Q: The target is an ACT domain-containing protein from Pseudomonadota: MSGETDLRRLLSGMRPELRPGTYVFVLVADGRVPAGLAPVLTFREAEGLTLILTEDEAARAGLPGAFPCRWITLAVHSSLAAVGFLAAVTQRLAEAGIAVNAVSAVHHDHLFVPVARAEEAMRLLRDLAGGTAC

The starting antibody Fv is: VH: QVQLVQSGAEVKKPGASVKVSCKAFGYTFTDYYIHWVRQAPGQGLEWVGWIKPYKGYSNYAQKFQGRVTMTRDTSISTAYMELSRLRSDDTAVYYCARSVSVFLYFDIWGQGTMVTVSS VL: DIQMTQSPSSVSASVGDRVTIACRASESILDSLNWYQQRPGKAPQLLIYAADNLQSGVPSRFSGSGSGTDFTLTINSLQPEDFATYYCQQSFYQPSTFGGGTKLEIK

Predicted complex (target, then binder):
């Protein structure tokens, strides 16, 4: 079913949820998921396969870990066709100097933010959801 | 204040074991990895391994596999490193340090524990 | 394992001097390079993380730069308390590895 497209409803109705665990980005140049791993994301690029893994998985597999991060799900059901929602969310984080990597999935937008800034990011997102914000 | 406080210096004979403790203060112990790093006199820093206190998972440098065990007691916010079958080249200061991720810097270090191995 | 090569192994300098310390990784580590200061008889302390970010409380005369394989630590206007050994550390690959250290001595 299609999700919400109204920017005001998306912002007021988003429920940022901080998921457990710490994650890293990994590039696998040969394009294959190493055995025994369960990536949160796979994305095929010209340079190879990009994975998002828990840091424990990456460490055990001897893989490098770029951008150690926490996973925030925006629980509102957003449409892939929505305009401005992810832009407003990422702009608020940018104003605070928080790096963000976003993934738009079928049901939700997801954010990956630096481990050290995750609680601040959650606070800012809750404020954004709570109204006109001051 | 956030700090790591280590147990006192140890003198051991070759073949013995040593167990060093690292007690955490001022933060949620189970949210951070504890790394162990050693420094032989006049030498650089050498990573020994880490433990994640939440579930007790650990990872050791290859050269210490089979001789090192890292444990913790979450009820007293304390990590331990035990090194067995000691030899003279294990003489070093042993540091504990924390990180929020194994892929990030070590922001707080313990004061170090001197372990001397001599006949 | 990733080898971290520091140069020089030691340097003598005067108060007020500008000092630059180099660190090279055997493979690209992106910007996952950290610097530590170790004063004699003390534990290391974090100085710079992710190549160029100063840890809270570190004086602005310290700066870091670089990416990929080549990194530098710069101390502008050297102070007496900067007399220490400096270590780089890569945190991109497991196991995390340290450079051999650079001892900064005051003339």

A: All structures and outcomes here are computed predictions, not assay measurements.

Q: Numbering each chain sequentially, VH Ser101 in CDR-H3 hydrogen-bonds to target Glu55, and VL Tyr93 in CDR-L3 rests against target Pro64. How would you describe the impact of VH p.Ser101Phe with VL p.Tyr93Ser on binding?

A: Strongly negative, the prediction says. The variant cannot be placed reliably on the target. Phenylalanine has no hydroxyl to offer Glu55, which may contribute, though neither replacement is tested alone.

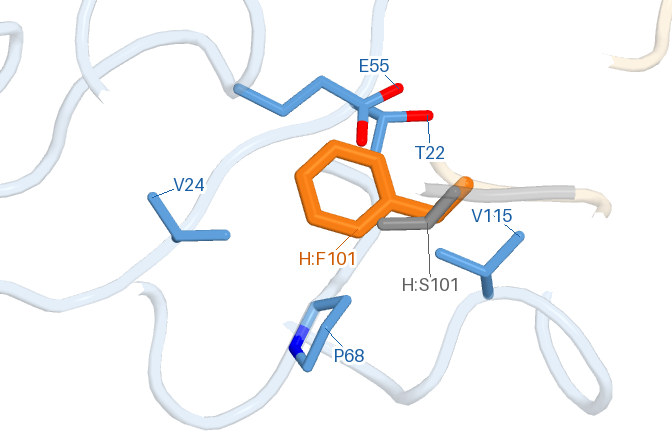
VH p.Ser101Phe is overlaid on the parent pose near target Glu55 and Pro68, with the old side chain gray, the new orange and target residues blue. These views use one predicted model apiece and draw its polar contacts as dashes; some don't hold up in repeat predictions, and the text doesn't count them.

Q: VH Tyr33 hydrogen-bonds to target Glu55 and Asp56, VH Trp50 grazes target Ala59, and VL Phe92 lies along target Pro64, Gly65 and Ala66. Does combining VH p.Tyr33Pro, VH p.Trp50Ser and VL p.Phe92Thr reduce affinity?

A: Yes, predicted affinity falls sharply, and the binding position becomes uncertain. Removing these aromatic rings plausibly costs both surface coverage and the tyrosine's hydrogen bonds.

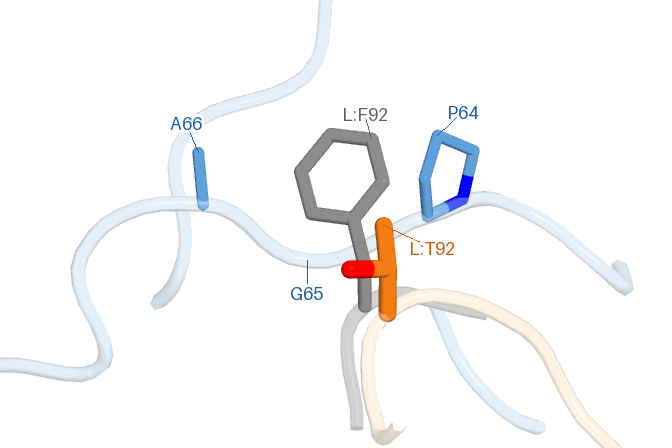
VL p.Phe92Thr is overlaid on the parent pose beside target Pro64, Gly65 and Ala66.

Q: VH Val102 bonds to target Glu55 through its backbone. Rate VH p.Val102Trp, with VH p.Tyr33Trp at the same glutamate and VL p.Tyr93Arg at target Pro64: helps, hurts, or neutral?

A: It hurts predicted binding badly. No dependable arrangement emerges, so crowding by the bulky tryptophans around Glu55 is only a guess.

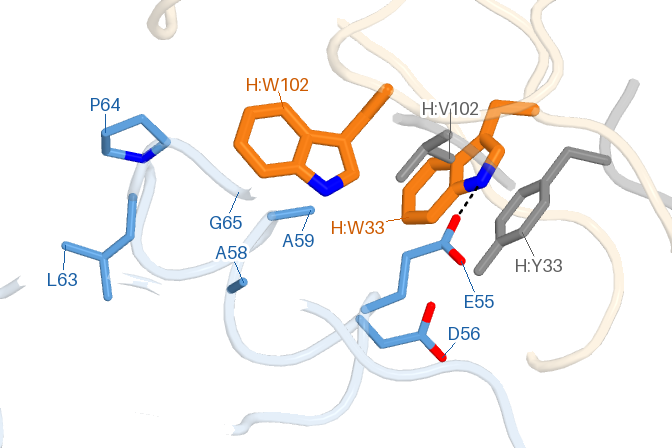
VH p.Val102Trp and p.Tyr33Trp appear with target Glu55, Asp56 and Ala59.

Q: VH Phe103 nestles among target Val24, Glu55, Ala58, Ala59, Pro64 and Gly65. VL Leu30 brushes target Ala66, which VL Phe92 also contacts. Is the variant with VH p.Phe103Gln, VL p.Leu30Gln and VL p.Phe92Ile a poorer binder than the parent sequence?

A: Yes, it is predicted to be far poorer, with no trustworthy pose. Polar glutamine probably substitutes badly for a ring in that largely nonpolar patch, but any of the replacements could contribute.

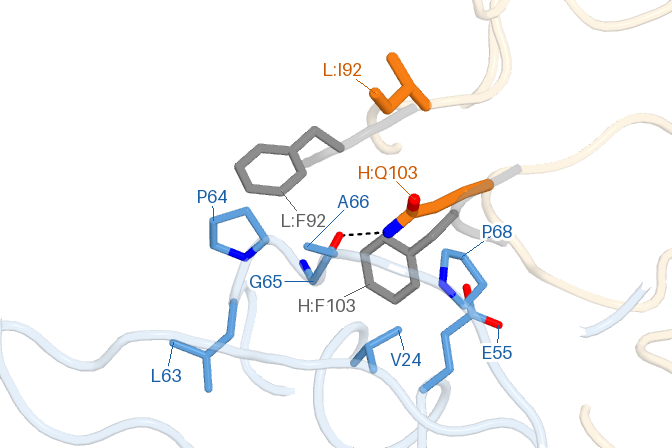
VH p.Phe103Gln and VL p.Phe92Ile appear with target Val24, Pro64, Gly65 and Ala66.

Q: What would you expect VH p.Val102Trp with VL p.Phe92Asn to do to binding strength, if anything? The old residues hold target Glu55 and the Pro64 to Ala66 loop, respectively.

A: I would expect them to weaken it greatly. The new contacts are unresolved. Tryptophan may be too large, while asparagine may cover the loop poorly.

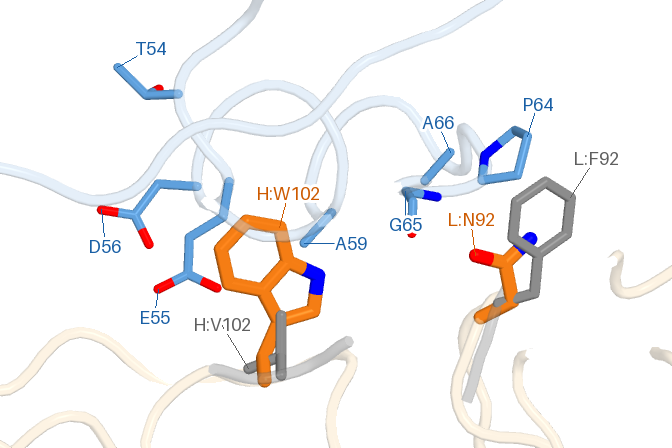
VH p.Val102Trp and VL p.Phe92Asn are overlaid on the parent pose near target Glu55 and Pro64.

Q: Characterise the effect of VH p.Ser101Gly with VL p.Leu30Pro, given the serine's bond to target Glu55 and the leucine's faint contact with target Ala66.

A: Very unfavourable: modelled binding suffers, and the Fv finds no convincing placement. Glycine removes the hydroxyl, and both replacements could alter loop shape, glycine by loosening the backbone and proline by restricting it.

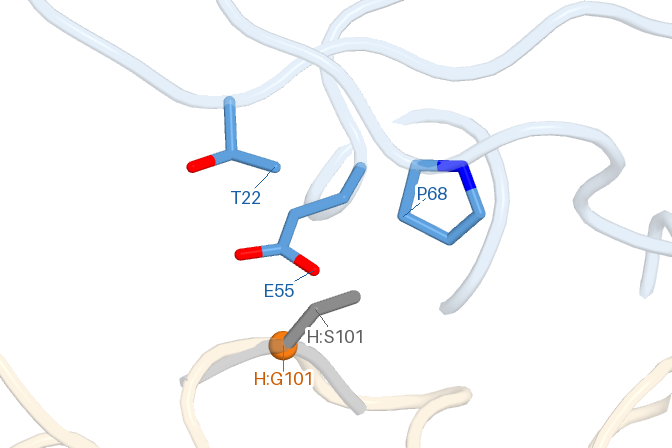
VH p.Ser101Gly is overlaid on the parent pose near target Thr22, Glu55 and Pro68.

Q: VL Phe92 and Tyr93 both lean on target Pro64. How would you describe the impact of VL p.Phe92Tyr with VL p.Tyr93Gly?

A: Positive, by prediction, so this variant becomes the parent sequence. VL Tyr92 still covers target Pro64 to Ala66 and keeps a backbone-to-backbone hydrogen bond with Gly65, while VL Gly93 only skims Pro64. VH Trp50 gains packing against target Ala59 as VH Phe103 loses it, and VH Ser101 settles against target Glu55 and Pro68. The ring at VL 93 seems dispensable, though the credit belongs to the pair.

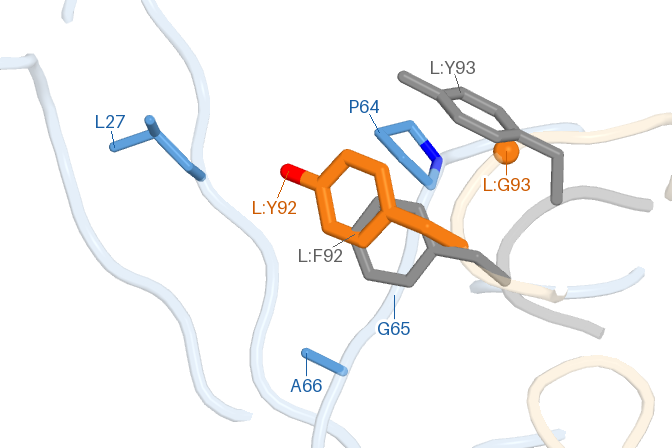
VL p.Phe92Tyr and p.Tyr93Gly appear with target Pro64, Gly65 and Ala66.

Q: VL Gln94 now hydrogen-bonds to the backbone of target Ala58, Ala59 and Leu63, whereas VL Asp52 has no consistent contact. Does VL p.Asp52Ser with VL p.Gln94Val reduce affinity?

A: Yes, it reduces computed affinity. VL Val94 hardly reaches Leu63, and VL Ser52 stays unengaged. VH Tyr33 loses its bond to target Asp56, and VH Trp50 and Ser101 lose some packing. The likely cause is that valine's short, nonpolar side chain cannot reproduce the amide's hydrogen bonds.

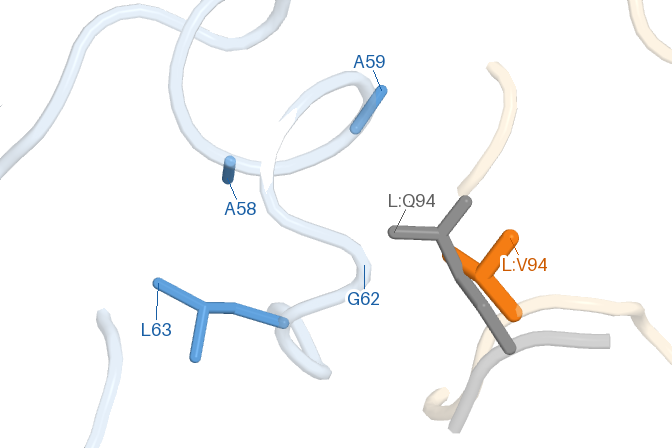
VL p.Gln94Val appears with target Ala58, Ala59, Gly62 and Leu63.

Q: VH Val102 touches target Glu55 and Ala59, while VL Tyr92 and Gln94 hold the target's Ala58 to Ala66 stretch. Rate VH p.Val102His, VL p.Tyr92Leu and VL p.Gln94Trp together: helps, hurts, or neutral?

A: It hurts severely in the prediction, leaving the pose in doubt. Losing the tyrosine ring and glutamine amide while adding bulk may spoil the fit of both CDR3 loops.

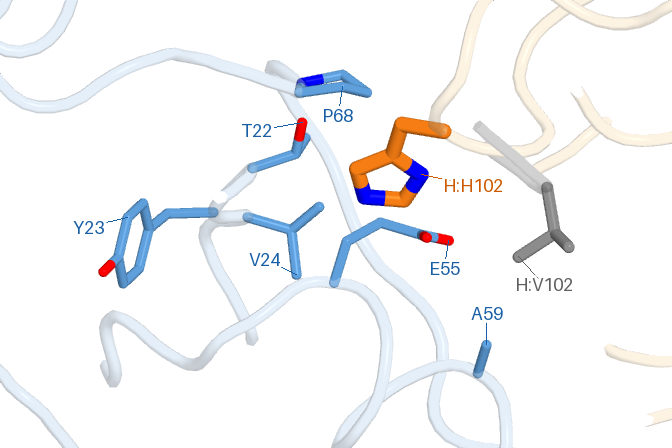
VH p.Val102His is overlaid on the parent pose near target Val24, Glu55 and Ala59.

Q: VH Lys55 has no stable contact, VH Val100 meets target Val115, and VL Ser32 grazes target Gly65 and Ala66. Is the variant with VH p.Lys55Asp, VH p.Val100Leu and VL p.Ser32Asn a poorer binder than the parent sequence?

A: No, it is predicted to be better, and all three replacements carry forward. VH Asp55 in CDR-H2 forms a salt bridge with target Arg60, despite sitting near the like-charged target Asp56. The longer VH Leu100 reaches target Ala116 as well as Val115, and VL Asn32 just brushes Ala66. Charge pairing and added nonpolar contact may outweigh the losses: VH Tyr33's bond to target Asp56, and some packing by VH Ser101 and Val102.

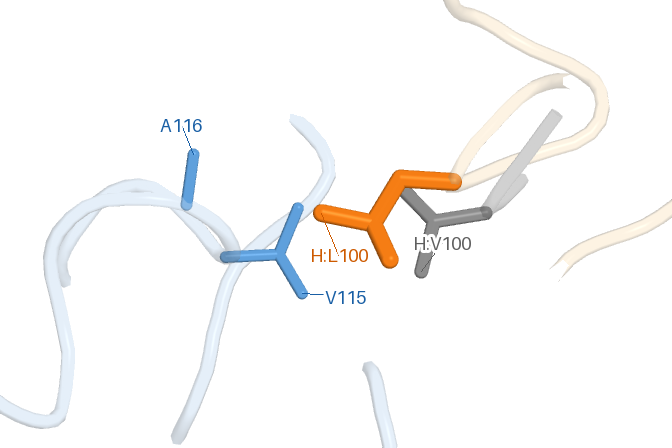
VH p.Val100Leu appears with target Val115 and Ala116.

Q: What would you expect VH p.Val102Tyr with VL p.Tyr92Ser to do to binding strength? The valine sits against target Glu55, and the old tyrosine covers target Pro64 to Ala66.

A: They are expected to weaken it greatly. VH Tyr102 contacts target Glu55, Ala58 and Ala59 and bonds to the Leu63 backbone, but VL Ser92 scarcely meets Pro64, and VH Leu100 leaves target Val115 and Ala116. Even a new salt bridge from VH Lys52 to target Glu55 apparently cannot compensate.

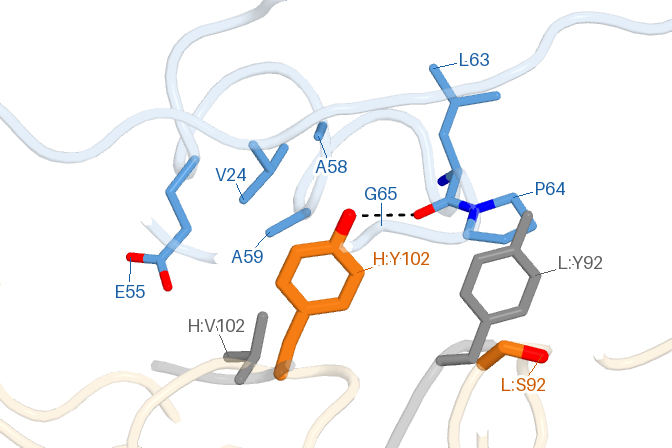
VH p.Val102Tyr and VL p.Tyr92Ser appear with target Glu55, Leu63 and Pro64.

Q: VH Tyr57 lies against target Arg60, and VH Leu104 against target Pro68. Characterise the effect of VH p.Tyr57Phe with VH p.Leu104Ala.

A: Unfavourable: predicted binding suffers. VH Phe57 retains the Arg60 contact, while VH Ala104 falls short of Pro68. That suggests the leucine's reach matters, although a role for the lost hydroxyl is not excluded.

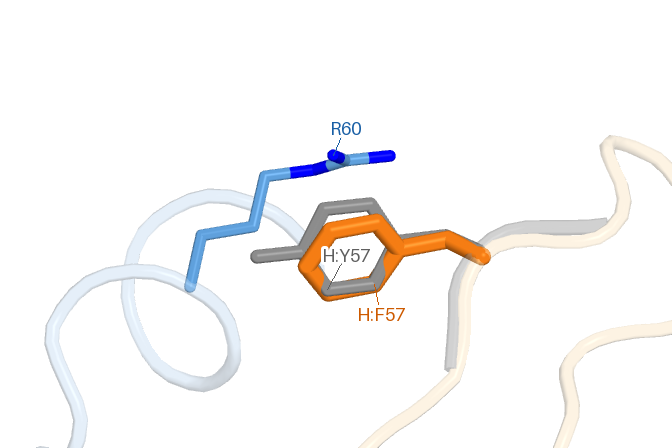
VH p.Tyr57Phe appears beside target Arg60.

Q: VL Leu30 lightly touches target Ala66, and VL Pro95 makes no lasting contact. How would you describe the impact of VL p.Leu30Phe with VL p.Pro95Arg?

A: Negative, as modelled. VL Phe30 makes fuller contact with Ala66, but VL Arg95 finds no partner, and neighbouring VL Gln94 loses its bond to the target Ala59 backbone. The rigid proline may help aim that glutamine.

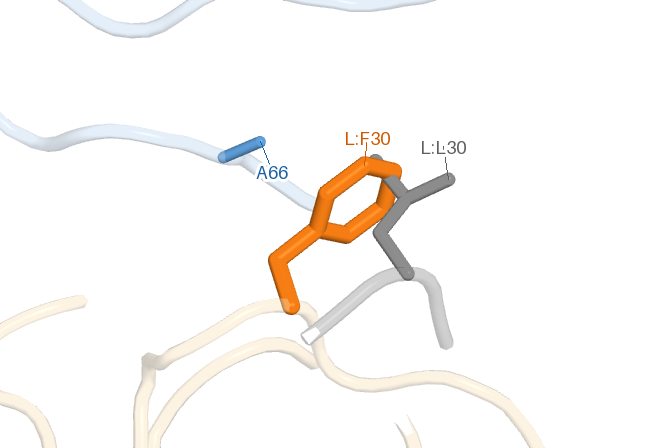
VL p.Leu30Phe appears beside target Ala66.

Q: With VH Leu104 on target Pro68 and VL Gln94 bonded to the target backbone, does VH p.Leu104Ala plus VL p.Gln94Pro reduce affinity?

A: Yes, predicted affinity drops steeply. VH Ala104 only grazes Pro68, and VL Pro94 touches target Gly62 and Leu63 without the former hydrogen bonds. VH Trp50 loses its hold on target Ala59, although VH Tyr33 regains its bond to target Asp56. The drop exceeds that of the earlier VH Ala104 variant, again hinting that the glutamine matters.

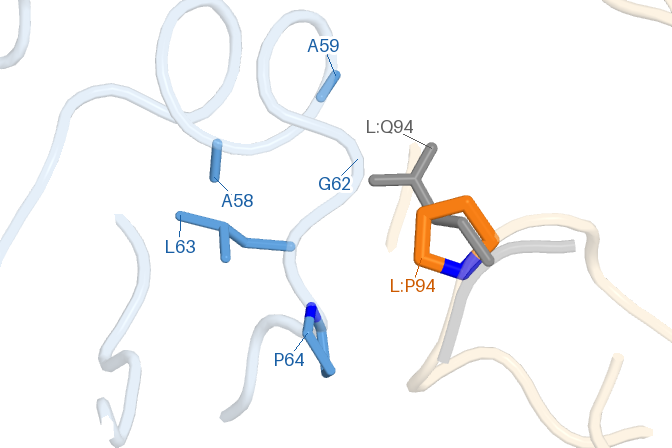
VL p.Gln94Pro appears with target Ala58, Ala59, Gly62 and Leu63.

Q: VH Lys52 forms a salt bridge with target Asp56, close to the like-charged target Arg60. VH Ser101 and Val102 bond to target Glu55. Rate VH p.Lys52His, p.Ser101Leu and p.Val102Tyr together: helps, hurts, or neutral?

A: It hurts computed binding heavily, and no credible pose remains. Mostly neutral histidine and nonpolar leucine are probably poor partners for these acidic residues, and the tyrosine's bulk may add strain.

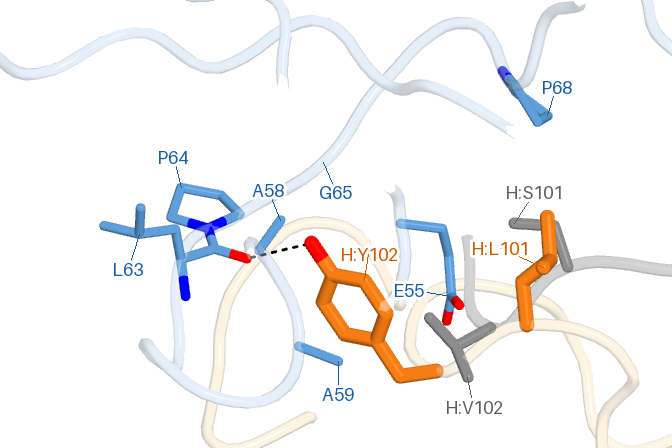
VH p.Val102Tyr and p.Ser101Leu appear with target Glu55, Leu63 and Pro68.

Q: VH Tyr33 bonds to target Glu55, and VH Trp50 rests on target Ala59. Is the variant with VH p.Tyr33Asp and p.Trp50Phe a poorer binder than the parent sequence?

A: Yes, much poorer by prediction, with uncertain placement. Aspartate would put a negative charge near Glu55, and the smaller phenylalanine may cover Ala59 less well.

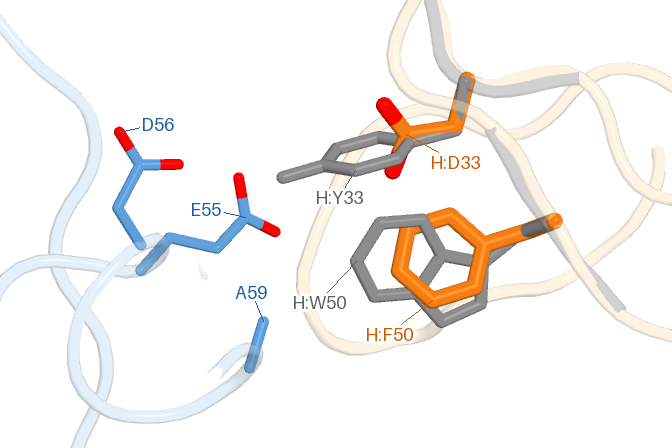
VH p.Tyr33Asp and p.Trp50Phe are overlaid on the parent pose near target Glu55, Asp56 and Ala59.

Q: Which design is best overall?

A: The one carrying VH p.Lys55Asp and p.Val100Leu with VL p.Ser32Asn, p.Phe92Tyr and p.Tyr93Gly. Its interface is confidently modelled, and it is predicted to bind far better than the starting design: VH: QVQLVQSGAEVKKPGASVKVSCKAFGYTFTDYYIHWVRQAPGQGLEWVGWIKPYDGYSNYAQKFQGRVTMTRDTSISTAYMELSRLRSDDTAVYYCARSLSVFLYFDIWGQGTMVTVSS VL: DIQMTQSPSSVSASVGDRVTIACRASESILDNLNWYQQRPGKAPQLLIYAADNLQSGVPSRFSGSGSGTDFTLTINSLQPEDFATYYCQQSYGQPSTFGGGTKLEIK

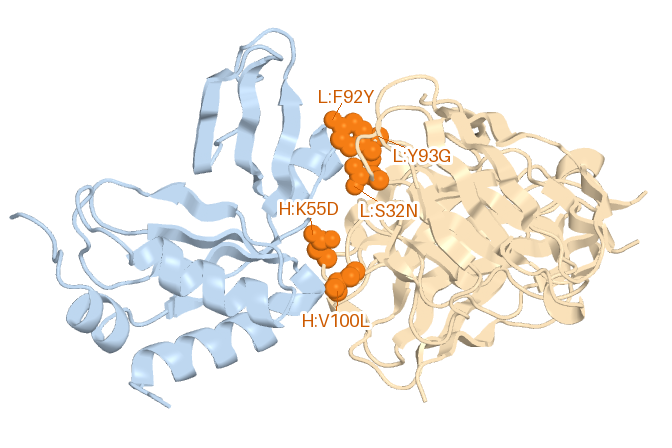
The final complex shows the target in pale blue, the binder in pale orange and the changed side chains as orange spheres.

Q: What does this target want from a binder?

A: The predictions favour hydrogen-bond donors around target Glu55: the hydroxyls of VH Tyr33 and Ser101, and the backbone of a compact VH Val102. They favour complementary charges nearby, with VH Lys52 facing target Asp56 and VH Asp55 facing target Arg60.

Nonpolar coverage comes from VH Phe103 among target Val24, Ala58 and Pro64, VH Trp50 on target Ala59, VH Leu104 on target Pro68, and VH Leu100 on target Val115 and Ala116. In VL, the preferred arrangement is an aromatic ring at 92 along the target loop and a glutamine at 94 bonding to the target backbone, with glycine accepted between them.

Because the replacements come in groups, individual preferences remain inferences. Still, the predictions argue against large rings at VH 102, shortening VH Leu104, losing the VL 92 ring or VL 94 amide, and stripping target Glu55 of its hydrogen-bond partners.